The surface this binder covers has two faces. One is a helix carrying Glu14, Lys18, Arg21 and Lys22, largely a patch of positive charge. The other is a strand that ends in Tyr112 and Glu113, followed by the last residues of the chain, Lys114, Pro115 and Phe116, where greasy and aromatic surface is on offer. The target is a nucleotidyltransferase domain-containing protein from an Anaerolineae bacterium. Every structure and every binding result described here comes from computation; nothing was measured in a laboratory.

Target sequence: MADSTPIAMLPLTEELLKEIRKRVVNAFAPERVILFGSYAESRPTADSDLDLLVVTERPVSREERLQRMQGLFRDMPLPIQVITISRQEFEETRDVIGGIAYPAAKYGRVIYEKPF

The binder is a nanobody, a single antibody domain that reaches its target mainly through three loops, CDR1, CDR2 and CDR3. Its residues are numbered sequentially along the chain, not by an antibody scheme.

Starting binder: QVQLQESGGGTVQPGGSLKLSCSAAPEPGFSVFAMGWFRQAPGQEREFVAGILMDVDVTYYADSVKGRFTISRDNAMNAVYLQMNSVKAEDTAVYYCAAVVERGGIVYWRDNRYWGQGTQVTVSS

Backbone model:
Amino acid sequence: MADSTPIAMLPLTEELLKEIRKRVVNAFAPERVILFGSYAESRPTADSDLDLLVVTERPVSREERLQRMQGLFRDMPLPIQVITISRQEFEETRDVIGGIAYPAAKYGRVIYEKPF
Amino acid sequence: QVQLQESGGGTVQPGGSLKLSCSAAPEPGFSVFAMGWFRQAPGQEREFVAGILMDVDVTYYADSVKGRFTISRDNAMNAVYLQMNSVKAEDTAVYYCAAVVERGGIVYWRDNRYWGQGTQVTVSS
Repeated sequence: MADSTPIAMLPLTEELLKEIRKRVVNAFAPERVILFGSYAESRPTADSDLDLLVVTERPVSREERLQRMQGLFRDMPLPIQVITISRQEFEETRDVIGGIAYPAAKYGRVIYEKPF
Repeated sequence: QVQLQESGGGTVQPGGSLKLSCSAAPEPGFSVFAMGWFRQAPGQEREFVAGILMDVDVTYYADSVKGRFTISRDNAMNAVYLQMNSVKAEDTAVYYCAAVVERGGIVYWRDNRYWGQGTQVTVSS
């Protein structure tokens, strides 16, 4: 009848994380993918998105990011937000309080790093 | 956390071909995230040759081998292969299989990378 699992109570299983990682890696060929925000800190609310910082070798324009995101998470059970950043900007801003890379670098969980 | 077995090394003439193989046997609870090949010539640092992700169609090649070497995988066997074509004297090295394992969807590169014992490839006439 009705879905018995609220979205805010959906656990981040290993299977879900691996599927998200697979899609992001295929779409962006990143150097690193970092889970951050409320899901990384185990305090999601009903309005929480899954926040991913996708570190790429070269900058990815807003237009290119939107193109690569098209349909990528259509069937996922929760909203997924992707922020892209170049490796250079990540390293320049990771220690800057208030910078976009700071929360991911400080409190994030690395779910992918380019192995080679 | 993973055992690696390499094979296929040997002597080959310049311009010839050789195929290297590596199989991985991860312990329960671990899976192989990526596999690849590095090489080391005497007096040189170990350098990357080629790599492949096990679950995504993504391959990596060093510039020095692009167009000559092809990496492939067999997920049922947890194995990777390096097809070496048009070999040159500078390809002479010990070739090491490398594997990166994961647990729980979280990857820690320093603690999760494993090496084979190496197989010698010698390019000589």

In the starting model, CDR1 and two framework phenylalanines, Phe38 and Phe48, lie against the target's tail. CDR2 reaches both the tail and Lys22, while Glu102 in CDR3 forms salt bridges with the target's Lys18 and Arg21. This design is the first current lead. Each variant below is compared with the lead of its moment.

## Variant 1: positions 36, 53 and 104

What happens when Gly36 to Thr in CDR1, Leu53 to Phe in CDR2 and Gly104 to Asn in CDR3 are made together, each adding bulk?

Prediction: the variant scores far below the current lead, which stays. Before, Leu53 packed against the target's Pro115, Gly104 made a backbone hydrogen bond to Glu14, and Gly36 lightly touched Phe116. Afterwards the model finds no pose it trusts, so no new contacts can be read. Crowding is a possible cause, but the three mutations cannot be separated.

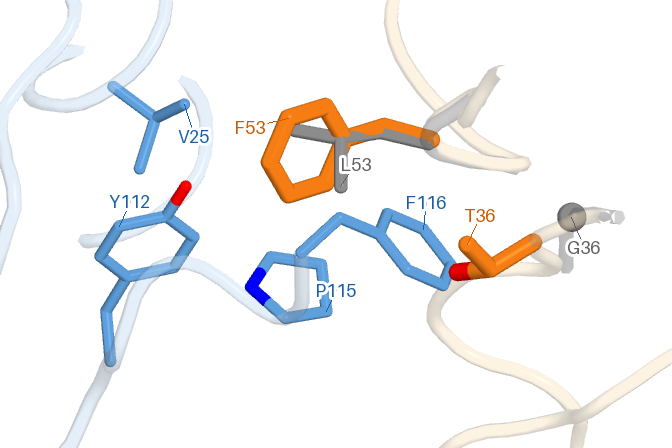
Close-up of Leu53 to Phe and Gly36 to Thr laid onto the earlier design's pose, old side chains gray, new ones orange, and the target's Val25, Tyr112, Pro115 and Phe116 blue. Each close-up shows one of several predicted models, with close polar atoms joined by dashes; a bond that most other predictions lack is treated as absent in the text.

## Variant 2: positions 56, 106 and 113

Val56 to Leu lengthens a greasy side chain in CDR2. In CDR3, Ile106 to Val trims one, and Arg113 to Tyr trades a charge for a ring. Does the trio help?

Prediction: yes, it comes out ahead and becomes the current lead. Leu56 keeps Val56's packing on the target's Lys22 and adds Val25. Val106 now packs on Arg109, which Ile106 only grazed. Tyr113 keeps the side-chain hydrogen bond to the backbone of Pro115 and also packs on Phe116, as an aromatic ring plausibly would. The binder's Arg110 gains packing and a salt bridge with Glu113. The credit belongs to the set, not to any one mutation.

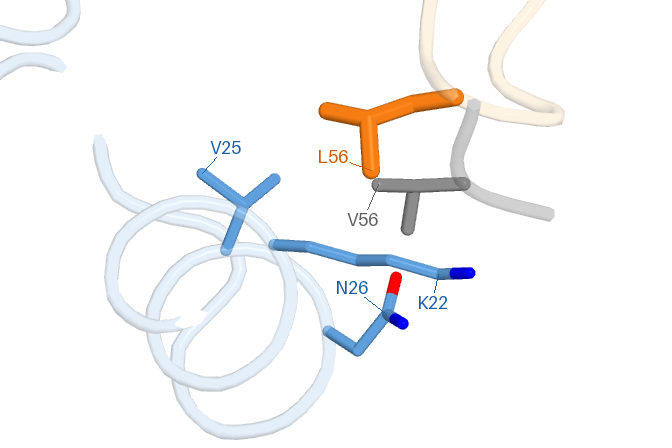
Close-up of Val56 to Leu, with the target's Lys22, Val25 and Asn26.

## Variant 3: position 33

Phe33 sits in CDR1. Can Phe33 to Lys, a flexible positive chain in place of a ring, do its job?

Prediction: this mutation is strongly disfavored by the calculation, and the lead is kept. Phe33 packed on the target's Arg21, Tyr112 and Pro115. Lys33 instead lies near Arg21 with the same charge, and repulsion there probably contributes. The whole pose shifts: Glu102 loses its salt bridges with Lys18 and Arg21, and Val106 leaves Arg109. New packing of the binder's Trp109 on Tyr112 does not make up for this in the prediction.

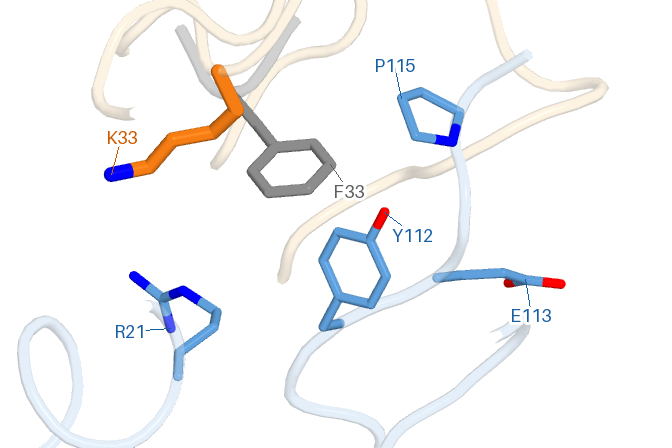
Close-up of Phe33 to Lys, with the target's Arg21, Tyr112, Glu113 and Pro115.

## Variant 4: positions 36, 56 and 109

Now combine Gly36 to Asp in CDR1, Leu56 to Val in CDR2 and Trp109 to Leu in CDR3. Is the result more or less likely to bind?

Prediction: much less likely, by the model, so the lead stands. Leu56 had packed on the target's Lys22 and Val25, while Gly36 and Trp109 made only slight contact with Phe116 and Glu113. No reliable pose emerges for the variant. A charged Asp may suit the neighborhood of greasy Phe116 poorly, but the blame cannot be assigned to one mutation.

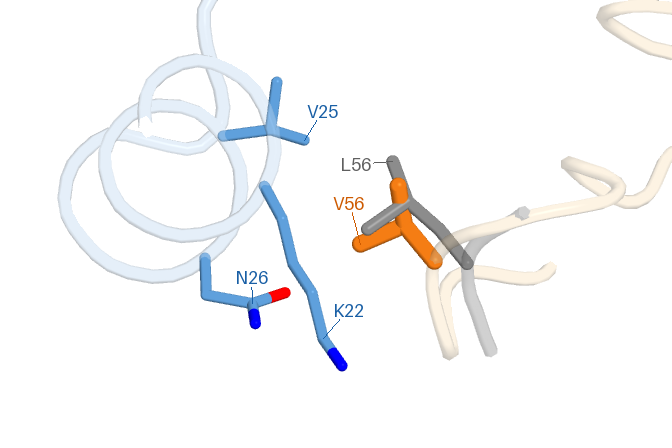
Close-up of Leu56 to Val, with the target's Lys22, Val25 and Asn26.

## Variant 5: position 58

Val58, in CDR2, has no steady contact with the target. Does Val58 to Gly, which removes its side chain, matter at all?

Prediction: it does, and the mutation is favored by the calculation; Gly58 joins the current lead. Position 58 still makes no steady contact, but its neighbors rearrange. Leu56 gives up the target's Val25 and packs on Tyr112, while Tyr60 loses Pro115. That exchange does not clearly explain the gain. Extra flexibility in the loop is one possible reason.

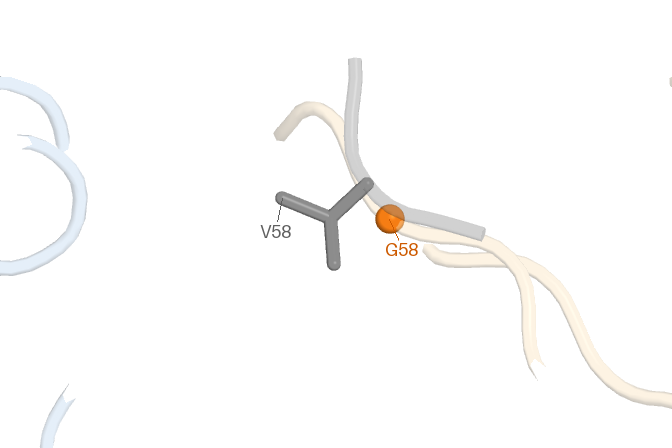
Close-up of Val58 to Gly, with no target residue close enough to be drawn.

## Variant 6: positions 36, 104 and 108

What should we expect from Gly36 to Phe in CDR1 alongside Gly104 to Pro and Tyr108 to Leu in CDR3?

Prediction: the combination falls far behind, and the lead does not change. Gly36 had brushed the target's Phe116, Gly104 had brushed Glu14 and Leu17, and Tyr108 had no steady contact. The model cannot place the variant with confidence. Proline is stiff where glycine is flexible, which may disturb CDR3, though the other two mutations could be responsible.

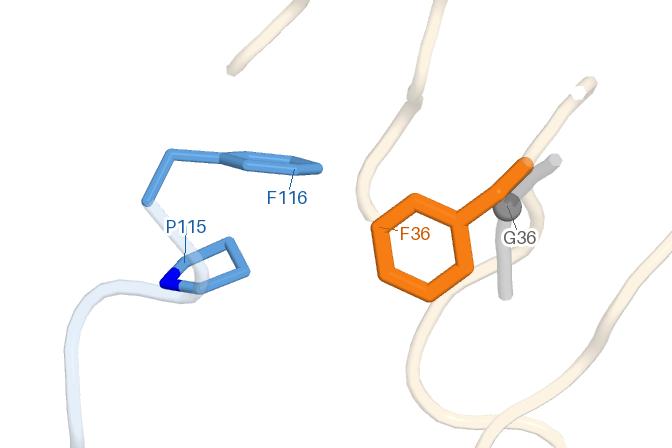
Close-up of Gly36 to Phe, with the target's Pro115 and Phe116.

## Variant 7: positions 33, 53 and 56

If aromatic rings suit this surface, would larger or additional ones suit it better? Phe33 to Trp in CDR1 joins Leu53 to Tyr and Leu56 to Tyr in CDR2.

Prediction: the variant is computed to be far less favorable than the lead, which remains. The lead's Phe33 packs on the target's Arg21, Tyr112 and Pro115, its Leu53 on Pro115, and its Leu56 on Lys22 and Tyr112. With all three enlarged, the model settles on no dependable arrangement. Too much bulk in one area is a reasonable suspicion, but no single residue can be singled out.

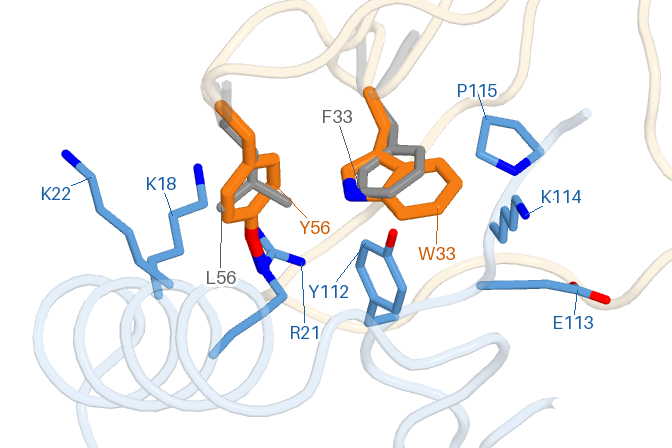
Close-up of Phe33 to Trp and Leu56 to Tyr, with the target's Lys18, Arg21, Lys22, Tyr112, Glu113, Lys114 and Pro115.

## Variant 8: position 108

Tyr108 to Lys, in CDR3, replaces a ring with a positive charge. How much does the interface notice?

Prediction: hardly at all; the variant scores level with the current lead and is not carried forward. Neither Tyr108 nor Lys108 has a steady contact with the target, which fits the flat result. The one listed change is elsewhere: Tyr60 packs on Pro115.

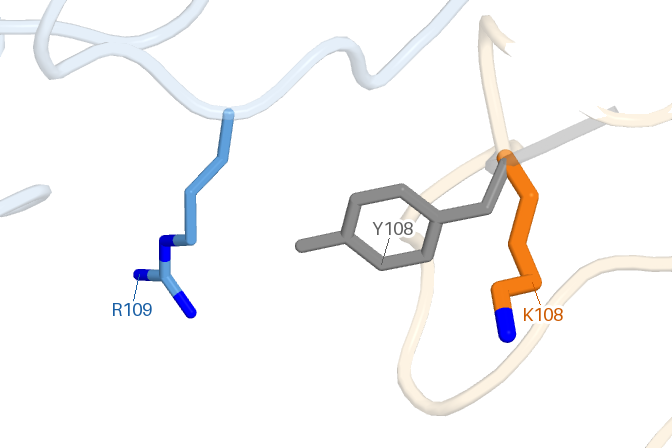
Close-up of Tyr108 to Lys, with the target's Arg109.

## Variant 9: positions 33, 55 and 104

Phe33 to Leu in CDR1 keeps a greasy side chain but loses the ring. Asp55 to Asn in CDR2 removes a charge, and Gly104 to Arg in CDR3 adds one. Do they work together?

Prediction: no, the variant lands far below the lead, which is retained. Leu33 only grazes the target's Arg21, where Phe33 packed on Arg21, Tyr112 and Pro115. Asp55 had a salt bridge with Lys18, and neutral Asn55 cannot replace it. Arg104 touches Glu14 only lightly, much as Gly104 did with Glu14 and Leu17. Losing both the ring and the charge likely hurts, in unknown proportion.

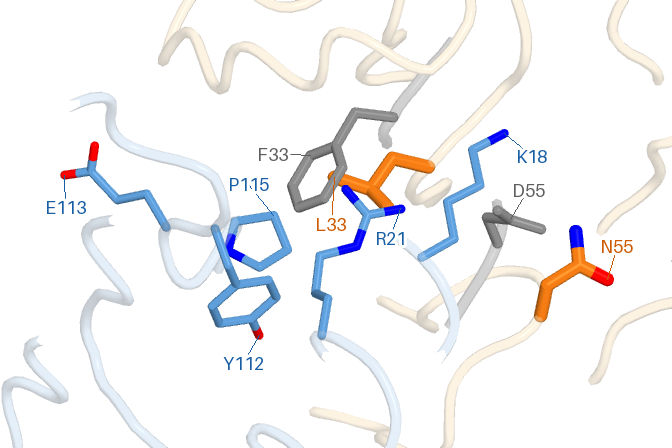
Close-up of Phe33 to Leu and Asp55 to Asn, with the target's Lys18, Arg21, Tyr112, Glu113 and Pro115.

## Variant 10: position 33

Take CDR1 by itself: can Phe33 to Thr, small and polar, hold the spot?

Prediction: it is strongly disfavored by the calculation, and Phe33 stays in the lead. Thr33 has no steady contact, so the packing on the target's Arg21, Tyr112 and Pro115 disappears, probably because the side chain is too small to replace the ring. Asp55 also loses its salt bridge with Lys18, and Val106 its packing on Arg109. Leu56 gains Val25, but the overall prediction is still much worse.

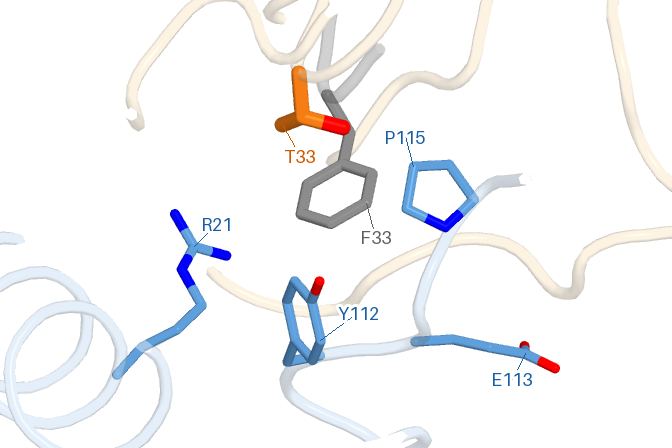
Close-up of Phe33 to Thr, with the target's Arg21, Tyr112, Glu113 and Pro115.

## Variant 11: positions 33, 36 and 102

Phe33 to Asn and Gly36 to Tyr alter CDR1, while Glu102 to Asp in CDR3 keeps the negative charge on a shorter chain. Is the charge enough?

Prediction: this combination comes out far behind, leaving the lead in place. The lead's Glu102 bridges the target's Lys18 and Arg21, Phe33 packs on Arg21, Tyr112 and Pro115, and Gly36 lightly meets Phe116. The variant has no pose worth reading. Polar Asn33 is a poor stand-in for a ring, but the shorter acid and the new Tyr36 may matter as well.

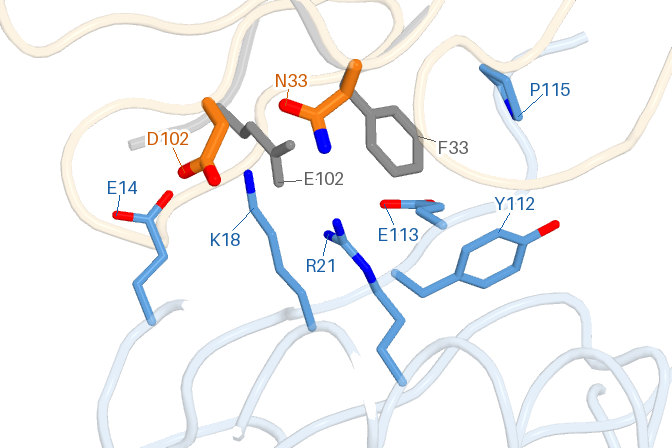
Close-up of Phe33 to Asn and Glu102 to Asp laid onto the earlier design's pose, with the target's Glu14, Lys18, Arg21, Tyr112, Glu113 and Pro115.

## Variant 12: position 109

Trp109 to Gly, in CDR3, strips away the largest side chain there is. What does the interface lose?

Prediction: less than one might fear, since the variant scores above the lead and replaces it. Trp109 packed on the target's Glu113, whereas Gly109 barely reaches it. Tyr60 now packs on Pro115. A bulky ring against a charged residue may have been worth little here, although the contacts alone do not prove it.

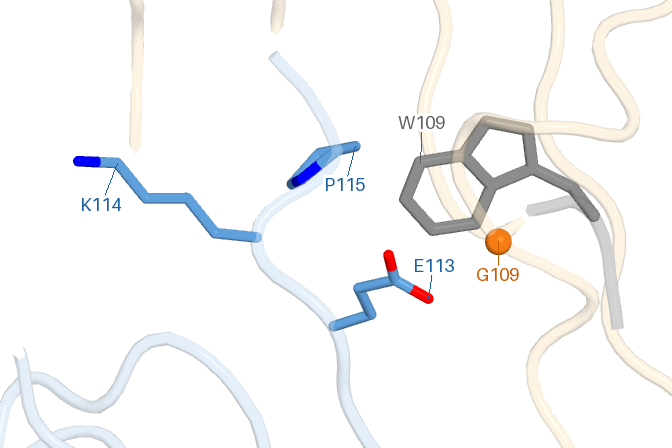
Close-up of Trp109 to Gly, with the target's Glu113, Lys114 and Pro115.

## Variant 13: positions 34, 60 and 102

Consider Ala34 to Pro in CDR1, Tyr60 to Arg in CDR2 and Glu102 to Tyr in CDR3. Would this exchange of shapes and charges be tolerated?

Prediction: it is computed to be highly unfavorable, and the lead holds. Ala34 packed on the target's Pro115 and Phe116, Tyr60 on Lys114, Pro115 and Phe116, and Glu102 bridged Lys18 and Arg21. The model offers no trustworthy replacement for these contacts. Removing the negative charge that faces two positive residues is a likely cost, shared to an unknown degree with the other changes.

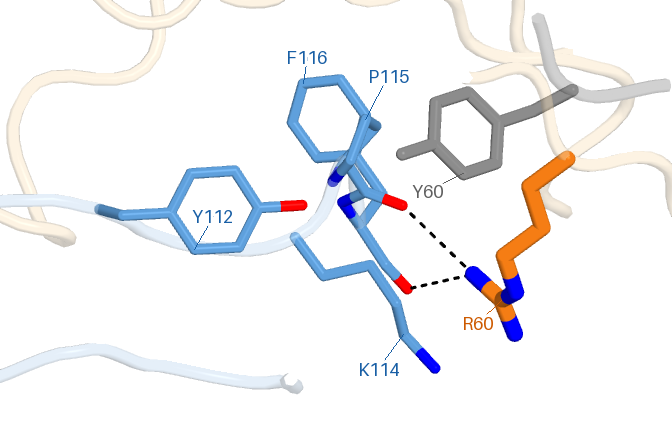
Close-up of Tyr60 to Arg, with the target's Tyr112, Lys114, Pro115 and Phe116.

## Variant 14: positions 56, 104 and 109

Leu56 to Lys puts a charge in CDR2, while Gly104 to Leu and Gly109 to Leu add greasy bulk to CDR3. Which way does the score move?

Prediction: sharply down, so the lead survives. Leu56 had packed on the target's Arg21, Lys22 and Tyr112. Gly104 only skimmed Glu14 and Leu17, and Gly109 only skimmed Glu113. The variant yields no confident placement. Lys56 would bring positive charge toward Arg21 and Lys22, a plausible problem, but the leucines are equally untested alone.

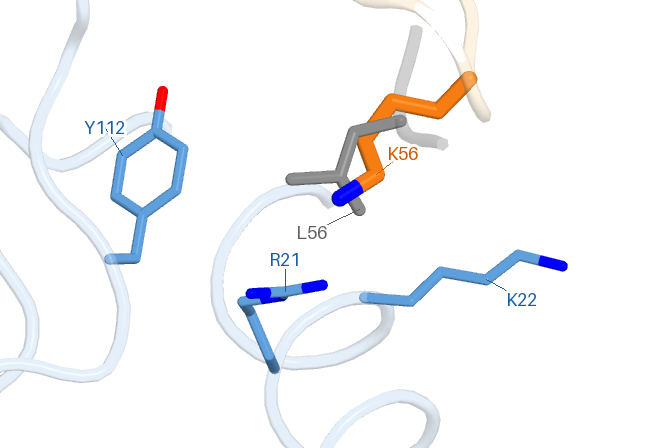
Close-up of Leu56 to Lys, with the target's Arg21, Lys22 and Tyr112.

## Variant 15: position 56

With Leu56 to Arg as the only mutation, how does CDR2 cope with a positive charge?

Prediction: the variant is about as likely to bind as the lead, by the model, and the lead is kept. Arg56 has no steady contact, perhaps because the target's Arg21 and Lys22 share its charge. Phe33 loses Arg21, Phe38 loses Phe116 and Tyr60 loses Lys114. In return, Val100 packs on Pro115, Val106 packs on Ile111, and the backbone of Gly105 hydrogen-bonds to Arg21. Those gains may offset the losses.

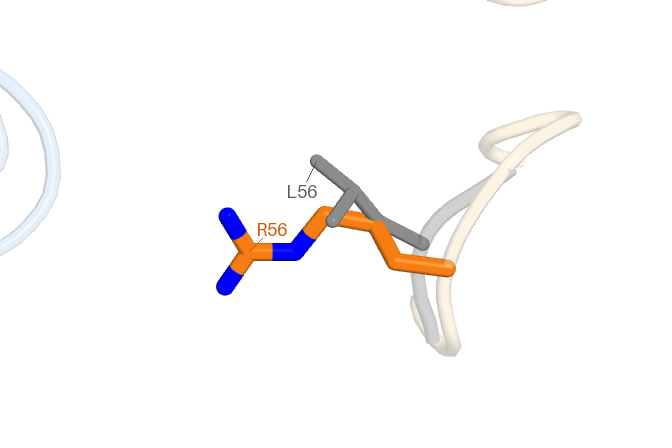
Close-up of Leu56 to Arg, the old binder laid onto the new pose, with no target residue close enough to be drawn.

## Variant 16: positions 36, 60 and 110

Gly36 to Arg in CDR1 and Tyr60 to Lys in CDR2 add positive charge, while Arg110 to Tyr in CDR3 removes it. Does the balance work out?

Prediction: the variant is far less likely to bind, by the model, and is dropped. In the lead, Tyr60 packs on the target's Lys114, Pro115 and Phe116, Arg110 packs on Pro115, and Gly36 just touches Phe116. No clear pose replaces them. Lys60 lacks the ring that suited the tail and would sit near like-charged Lys114, a possible factor among three.

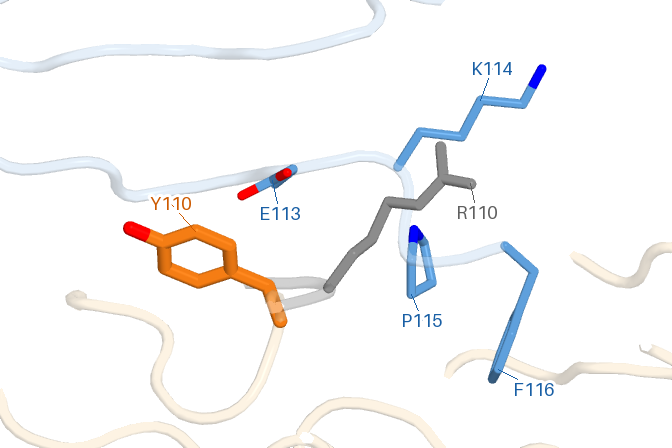
Close-up of Arg110 to Tyr laid onto the earlier design's pose, with the target's Glu113, Lys114, Pro115 and Phe116.

## Variant 17: positions 33, 101 and 108

Phe33 to Tyr adds a hydroxyl to the CDR1 ring. In CDR3, Val101 to Leu and Tyr108 to Ser change residues without steady contacts. What is the combined effect?

Prediction: the trio is favored by the calculation and becomes the current lead. Tyr33 still packs on the target's Arg21 and Pro115, though no longer on Tyr112, and its side chain hydrogen-bonds to the backbone of Glu113. The added hydroxyl makes that bond possible. Ser31 gains a hydrogen bond to Lys18, and the backbone of Arg110 gains one to Glu113, while Tyr60 loses Lys114. Positions 101 and 108 still touch nothing steadily, yet their share cannot be excluded.

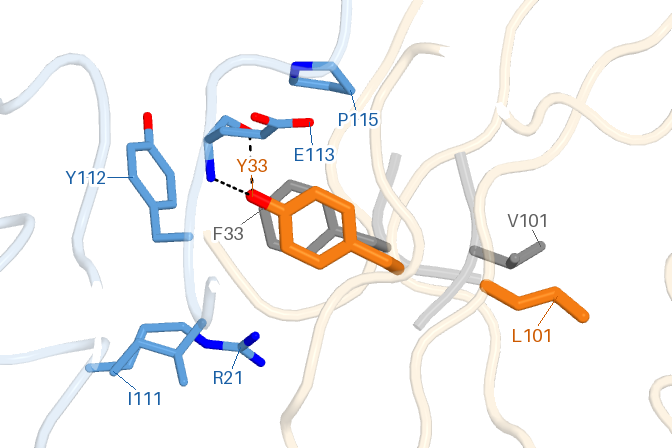
Close-up of Phe33 to Tyr and Val101 to Leu, with the target's Arg21, Ile111, Tyr112, Glu113 and Pro115.

## Variant 18: position 107

Val107 lies in CDR3, alongside the target's strand. Is there room for Val107 to Phe?

Prediction: apparently not; the variant falls far below the lead, which stays. The backbone-to-backbone hydrogen bond with the target's Val110 survives, as does packing on Val110. But Phe107 packs on Glu113 instead of Ile111, and Arg110 loses its backbone hydrogen bond to Glu113. The larger ring probably fits this strand less well than compact valine.

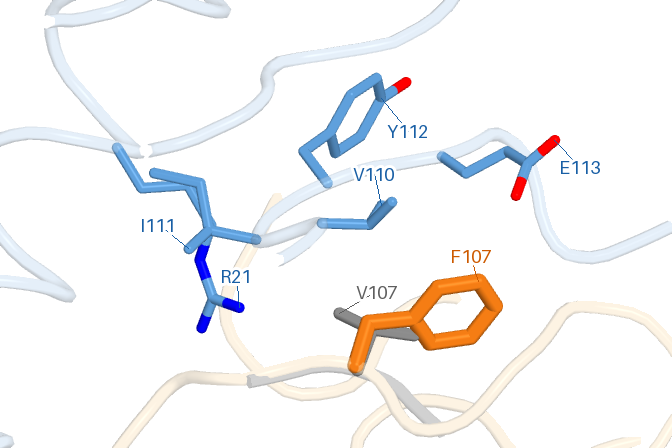
Close-up of Val107 to Phe, with the target's Arg21, Val110, Ile111, Tyr112 and Glu113.

## What this target wants from a binder

The overall best is the lead that emerged with Tyr33, Leu101 and Ser108. It is predicted to bind far better than the starting design, with a confidently modelled interface.

Final binder: QVQLQESGGGTVQPGGSLKLSCSAAPEPGFSVYAMGWFRQAPGQEREFVAGILMDLDGTYYADSVKGRFTISRDNAMNAVYLQMNSVKAEDTAVYYCAAVLERGGVVSGRDNYYWGQGTQVTVSS

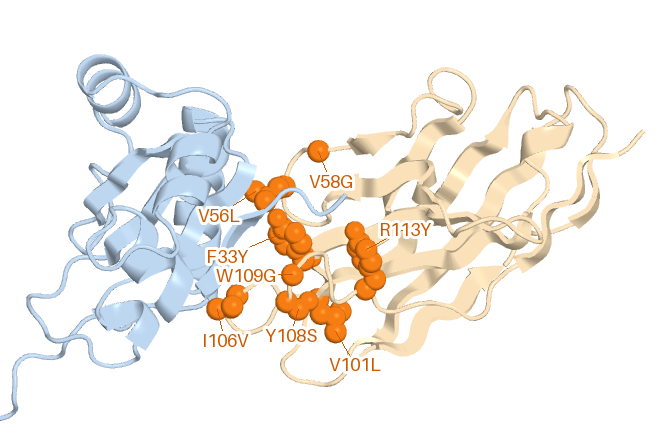
The whole final complex, target pale blue and binder pale orange, with the side chains that differ from the start shown as orange spheres.

The predictions favor an aromatic residue at binder position 33, against the target's Arg21 and Pro115. Phe serves and Tyr appears in the best design, while Lys and Thr each fail alone. Trp, Leu and Asn appear only in failed combinations.

Facing the target's Lys18 and Arg21, the predictions favor negative charge: Glu102 bridges both, and Asp55 bridges Lys18. Replacements at either position appear only in poor combinations, so their individual cost is unknown.

The target's tail, Pro115 and Phe116, is met by Ala34, Phe38, Phe48, Leu53, Tyr60 and Tyr113, a mostly greasy and aromatic set. Along the strand, compact Val107 is favored over Phe. Leu56 makes useful-looking contacts, but Arg scores level there, so that position seems more forgiving.

Contact is not everything. Gly is favored over Val at position 58 and over Trp at position 109, even though neither glycine gains a contact of its own.

What to avoid, as far as the predictions go, is a positive or small polar residue at position 33 and a large ring at position 107. Caution also suits Gly36 and Gly104: every variant that replaced either one did far worse, but always alongside other mutations, so the glycines' own importance remains a suspicion.